A tyrosine on one of the target's strands, surrounded by acidic side chains and an arginine, marks this site on an Arc family DNA-binding protein from Pseudomonas. The binder was a nanobody (VHH). All structures and outcomes below are model predictions, plausible but untested by experiment.

Target sequence: MSREDSQFKLRMPAELREKVEASAKEAKRSLNAEIVARLEDSLAEVSPPQTLLPAAKAKELAAASRQKISSVIKNRVAENVSRAIRFGHASTEIEVRDLELEFLSDKAFDELSASISSYLNDAGYVAEWDGPLYLSVSFEDS

Starting nanobody: QVQLVESGGGLVQVGGSLRLSCVVSGSDLNRAVLGWYRQAPGKRREMVADISRLGTAYYAGSVKGRFTISRDNAKKTSYLQMNNVKPEDTGVYYCRLISRRSYWGQGTQVTVSS

Co-folded model of the target and the binder:
Amino acid sequence: MSREDSQFKLRMPAELREKVEASAKEAKRSLNAEIVARLEDSLAEVSPPQTLLPAAKAKELAAASRQKISSVIKNRVAENVSRAIRFGHASTEIEVRDLELEFLSDKAFDELSASISSYLNDAGYVAEWDGPLYLSVSFEDS
Amino acid sequence: QVQLVESGGGLVQVGGSLRLSCVVSGSDLNRAVLGWYRQAPGKRREMVADISRLGTAYYAGSVKGRFTISRDNAKKTSYLQMNNVKPEDTGVYYCRLISRRSYWGQGTQVTVSS
Repeated sequence: MSREDSQFKLRMPAELREKVEASAKEAKRSLNAEIVARLEDSLAEVSPPQTLLPAAKAKELAAASRQKISSVIKNRVAENVSRAIRFGHASTEIEVRDLELEFLSDKAFDELSASISSYLNDAGYVAEWDGPLYLSVSFEDS
Repeated sequence: QVQLVESGGGLVQVGGSLRLSCVVSGSDLNRAVLGWYRQAPGKRREMVADISRLGTAYYAGSVKGRFTISRDNAKKTSYLQMNNVKPEDTGVYYCRLISRRSYWGQGTQVTVSS
């Protein structure tokens, strides 16, 4: 009759909760549904269903996947910057062709690239995109 | 608008060399990758090589070590140096500008004969 799923309490930093609540509102679903969807995506190896999803659901899942792509790119930047520091370099270039960004809509790519550039600029880096294939990151003194 | 014009195609003997050029107009090449693709009859178009604004090159495994891509940003030109060519290198070679959008040249034929 009632839901048989177990429950537990989750303590969230206020800033994180605000971001997840905003994302859930934009996706027109509850906070719990948003969190569960993100955890499922984080733990899943993608195996597309054999049945056709409703377009609204496909759009929702594609948007969630773009957030995962952002995290992958940020991790690569961190790894490449760490390597550059070890060798005394002041810049690095990150190749991302395996993420197939050229097939994103213009809006989706613009949002993704701007978000990553802003994140890097806020940390003091100069970030430049060469199309959807390369991201250059430099940290030279001016 | 953006135009890409390939040149340098033609007949080349197996083991020979050929240099392709692609002149780009209508773009400042900032934030752009320049690439070369090829299509043999009855096959899909495949990537051969591309090169970032900063000069980082990427090659298909089938051409690595034999082909060299370069770019001259001042002349807005991409080059593909094809060495030790093989019969499987026969096809139409297309220049590609890869930026927020992709732009293609009309192609130049390369034919490898024995």

Numbering is sequential along each chain, not by an antibody scheme. Each trial changed the parent sequence, meaning the best nanobody so far, and was compared with it.

## Trial 1: R31K+S52F

In the nanobody's CDR1, Arg31 lay against target Trp129 and made a backbone hydrogen bond with Gly131. In CDR2, Ser52 hydrogen-bonded to target Glu93 and touched Tyr134. With both replaced, the design ranked far worse. No reliable pose emerged; phenylalanine may have been too bulky, but the changes were not separated.

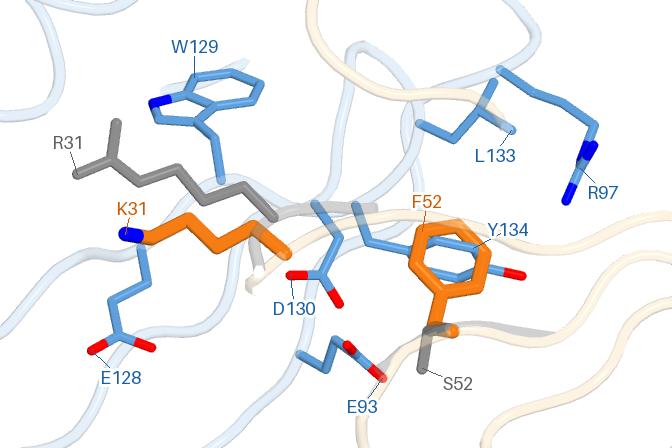
R31K+S52F laid onto the parent's pose near target Glu93, Trp129 and Tyr134, with old side chains gray, new ones orange and target residues blue. Throughout, dashed lines are the polar contacts of just the one model drawn; a bond that most other predictions lack is treated as absent in the text.

## Trial 2: S52N+Y58Q

Ser52 was changed again, along with CDR2's Tyr58, which rested on target Arg97. Predicted binding was reduced. The model could not place this variant confidently, leaving the cause unclear.

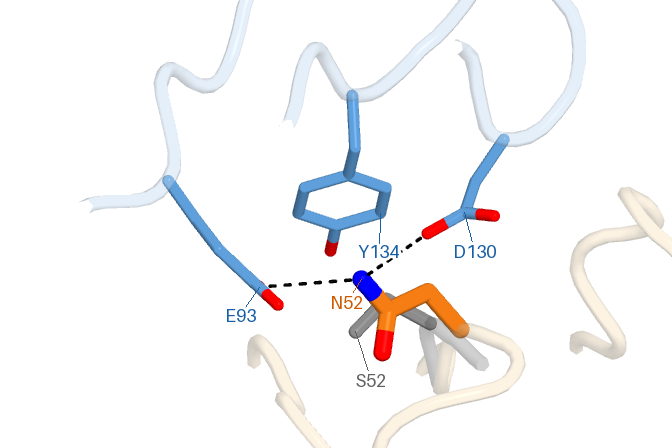
S52N beside target Glu93, Asp130 and Tyr134.

## Trial 3: A32F

Ala32 in CDR1 only grazed target Asp130. Phenylalanine left predicted binding essentially unchanged, and the parent was kept. The ring added no real contact, while nanobody Arg31 lost its hold on target Trp129 and Gly131.

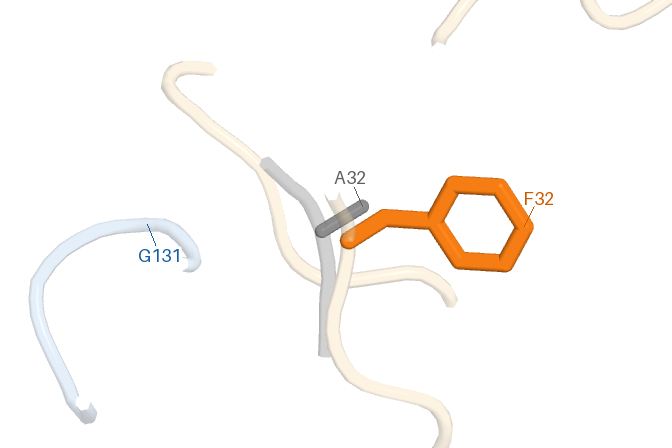
A32F near target Gly131.

## Trial 4: R31V+S52K

These changes replaced the nanobody's Arg31, beside target Trp129 and Gly131, and Ser52, beside target Glu93 and Tyr134. The modelled interface deteriorated sharply, with no dependable pose. Lysine might seem suited to an acidic patch, but its length may have counted against it; the valine could also have been responsible.

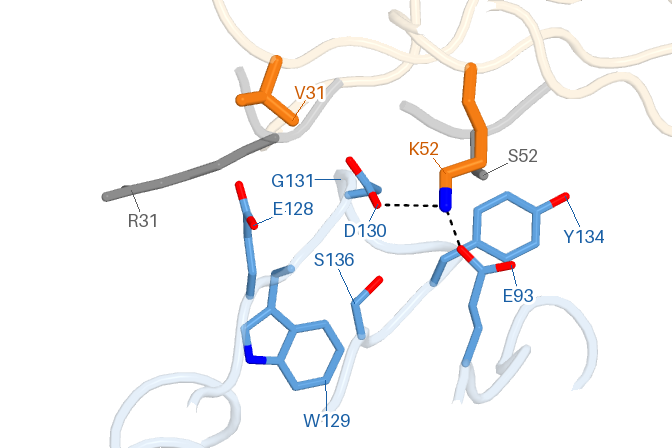
R31V+S52K among target Glu93, Trp129, Gly131 and Tyr134.

## Trial 5: T56M

Thr56 in CDR2 hydrogen-bonded to target Glu93 and leaned on Tyr134. The methionine variant was predicted to bind more tightly and became the parent. Met56 packed against both residues without the hydrogen bond, and nanobody Arg31 stopped packing on target Trp129. A longer, flexible nonpolar side chain probably covered this surface better.

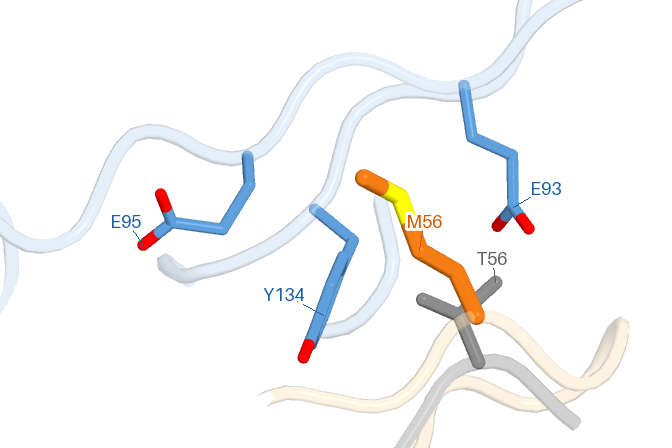
T56M with target Glu93, Glu95 and Tyr134.

## Trial 6: R31H+L54D+M56I+S99D

Nanobody Arg31 bonded to the backbone of target Gly131, and Met56 covered target Glu93 and Tyr134. Leu54 in CDR2 brushed target Glu93, Asp130 and Ser136, while Ser99 in CDR3 skimmed target Gly131 and Pro132. The variant ranked much worse and had no trustworthy pose. Asp54 may have been repelled by nearby acids, though no change could be singled out.

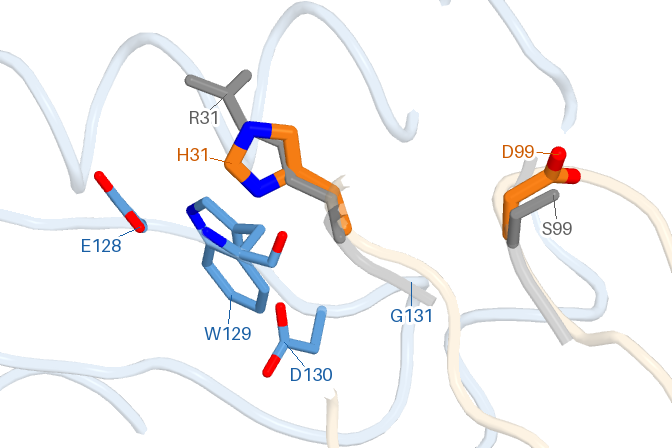
R31H and S99D near target Glu128, Trp129, Asp130 and Gly131.

## Trial 7: R53S+L54R

Arg53 in CDR2 formed salt bridges with target Glu128 and Asp130, plus a backbone hydrogen bond to Asp130; its neighbour Leu54 made only glancing contact. The modelled interface improved, and both changes were carried forward.

Ser53 kept the backbone bond and added a side-chain hydrogen bond to target Asp130. Arg54 took over the salt bridge with target Glu128 and hydrogen-bonded to Ser136. Together they seemingly made better use of both positions, despite lost contacts from nanobody Arg31 to target Gly131 and nanobody Ile98 to target Pro132.

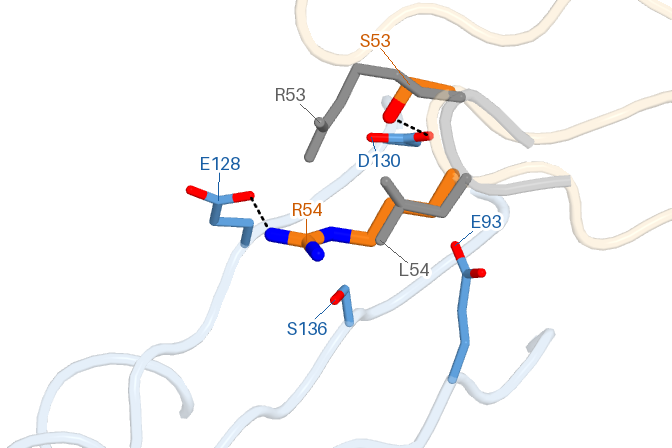
R53S+L54R with target Glu93, Glu128, Asp130 and Ser136.

## Trial 8: R31E

Nanobody Arg31 now hydrogen-bonded to the backbone of target Trp129. Reversing its charge was expected to reduce affinity. Glu31 sat close to target Glu128, so repulsion was the likely cause.

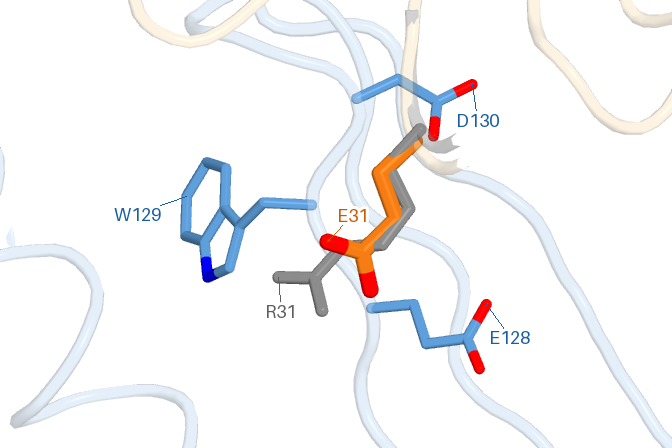
R31E near target Glu128, Trp129 and Asp130.

## Trial 9: S52N

Here only nanobody Ser52, in contact with target Glu93 and Tyr134, was replaced. The design ranked worse. Asn52 preserved those contacts and reached target Asp130, but nanobody Arg54 switched its salt bridge from target Glu128 to Glu93 and stopped packing on Ser136. Even modest extra bulk apparently disturbed the loop's fit.

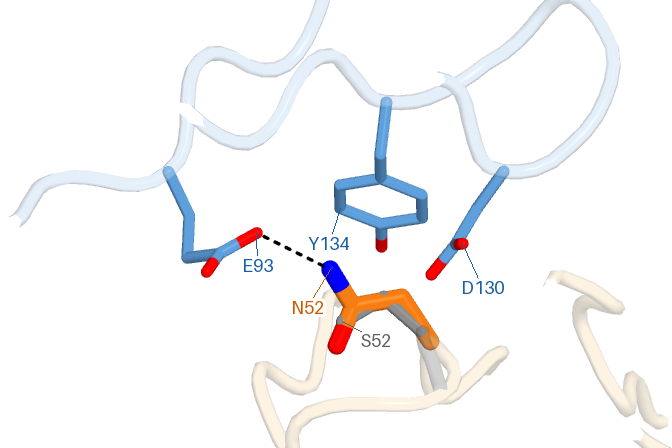
S52N with target Glu93, Asp130 and Tyr134.

## Trial 10: S52L

Leucine removed the nanobody hydroxyl that bonded to target Glu93. Predicted binding was greatly reduced. Leu52 packed on target Asp130 and Tyr134, but nanobody Val33, Arg54 and Met56 lost packing against target Leu133, Ser136 and Tyr134, respectively. New contacts elsewhere did not compensate, suggesting that this spot favored a small polar residue.

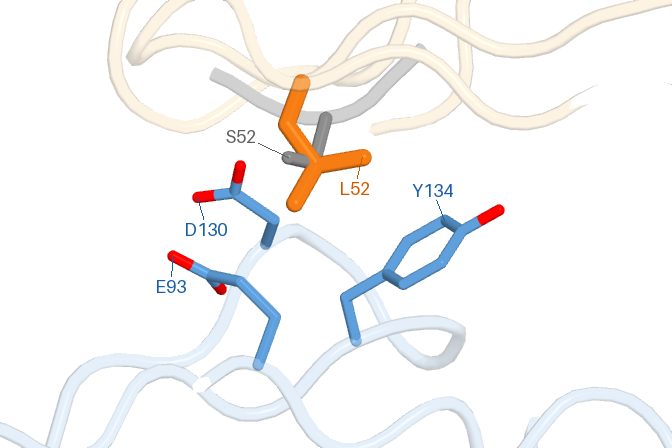
S52L against target Glu93, Asp130 and Tyr134.

## Trial 11: M56T

Nanobody Met56, lying across target Glu93 and Tyr134, was returned to threonine. This variant was predicted to bind more weakly. The hydrogen bond to Glu93 reappeared, again implying that it was worth less than methionine's packing.

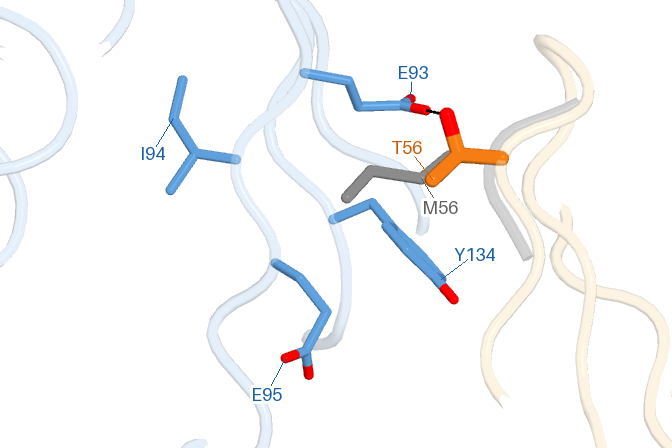
M56T beside target Glu93, Ile94, Glu95 and Tyr134.

## Trial 12: I51V+Y58S+I98V+S99D

In CDR2, Ile51 scarcely met target Tyr134, and Tyr58 packed against target Glu95 and Arg97. In CDR3, Ile98 rested on target Leu133, and Ser99 grazed target Gly131 and Pro132. Predicted binding was improved, making this the new parent.

Ser58 hydrogen-bonded to target Tyr134, and Val98 packed on both target Pro132 and Leu133. Val51 had no steady contact, and Asp99 remained peripheral. The smaller side chains may have allowed a closer fit, but no change was tested alone.

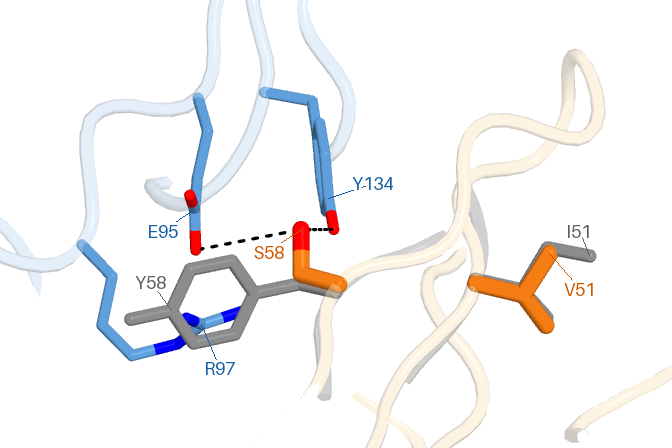
I51V and Y58S near target Glu95, Arg97 and Tyr134.

## Trial 13: S52Y

Tyrosine replaced nanobody Ser52, still bonded to target Glu93 and touching Tyr134. The variant ranked far below its parent and yielded no convincing pose. Despite retaining a hydroxyl, it was probably too large.

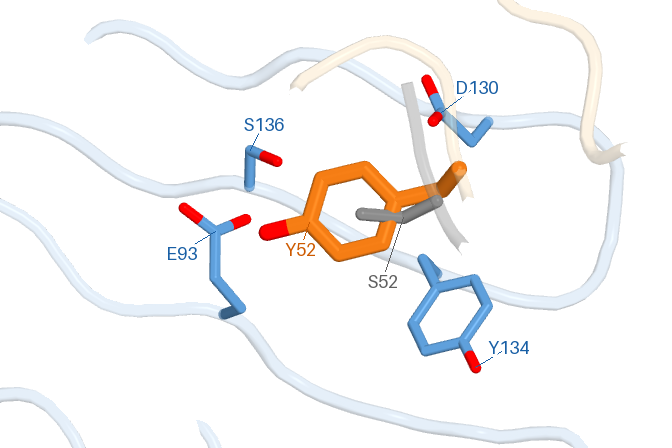
S52Y among target Glu93, Asp130, Tyr134 and Ser136.

## Trial 14: S53R+R96K

Nanobody Ser53 held target Asp130 through backbone and side chain, while Arg96 in CDR3 formed a salt bridge with target Glu102. The pair of changes was expected to reduce affinity severely. Arg53 kept only the backbone bond, without its earlier salt bridges, and Lys96 hardly reached Glu102. Either loss could have explained the drop.

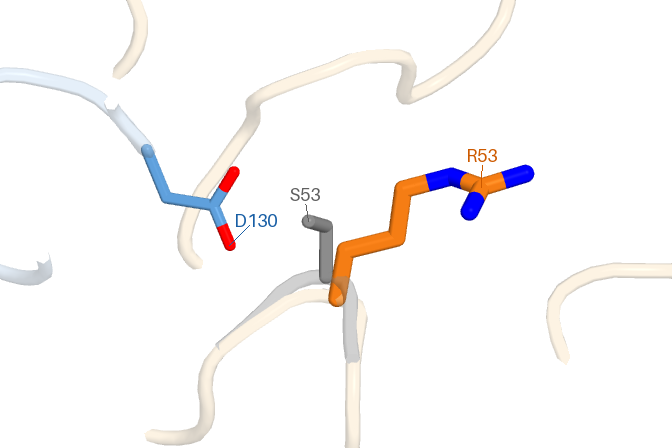
S53R next to target Asp130.

## Trial 15: D50E

Asp50 in CDR2 formed a salt bridge with target Arg97, and both hydrogen-bonded to and packed against Tyr134. With glutamate, the modelled interface deteriorated markedly. The salt bridge and hydrogen bond survived, but the packing did not. That seemed a small loss for so large a drop; the extra methylene may have upset the spacing.

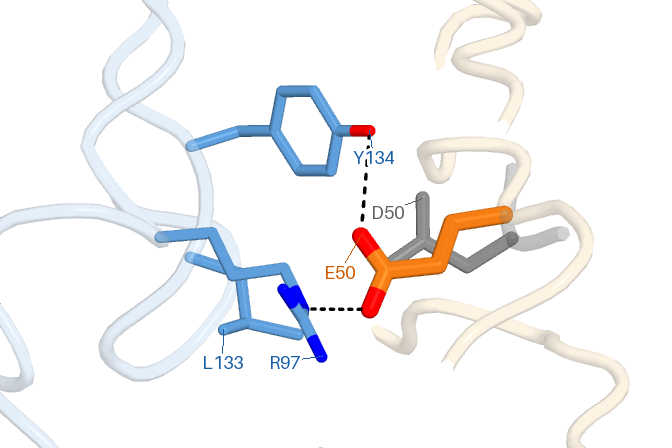
D50E with target Arg97, Leu133 and Tyr134.

## What the predictions favored

The best design came from trial 12 and carried I51V+R53S+L54R+T56M+Y58S+I98V+S99D. It ranked far better than the start, with moderate confidence in its modelled interface.

Final nanobody: QVQLVESGGGLVQVGGSLRLSCVVSGSDLNRAVLGWYRQAPGKRREMVADVSSRGMASYAGSVKGRFTISRDNAKKTSYLQMNNVKPEDTGVYYCRLVDRRSYWGQGTQVTVSS

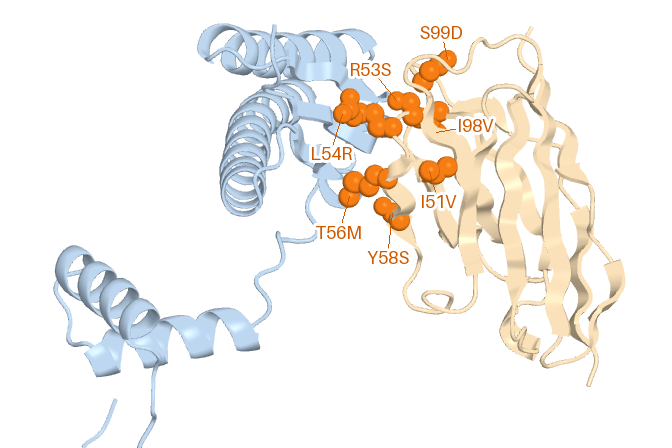
The final complex, with the target pale blue, the nanobody pale orange and side chains differing from the start as orange spheres.

The predictions favored surrounding target Tyr134 with nanobody Val33, Asp50, Ser52, Met56 and Ser58. Single changes supported a short acid at 50 facing target Arg97, a small hydroxyl at 52 for target Glu93, and methionine over threonine at 56. Ser53 at target Asp130 and Arg54 at target Ser136 were favored as a pair. Ser58 and Val98, the latter against target Pro132 and Leu133, were supported only within a larger set.

Around this core, nanobody Arg31, Arg96 and Arg100 formed modelled salt bridges with target Glu128, Glu102 and Asp110, respectively, although Arg100 was never varied. The predictions argued against enlarging nanobody position 52, lengthening the acid at 50, or putting negative charge at 31.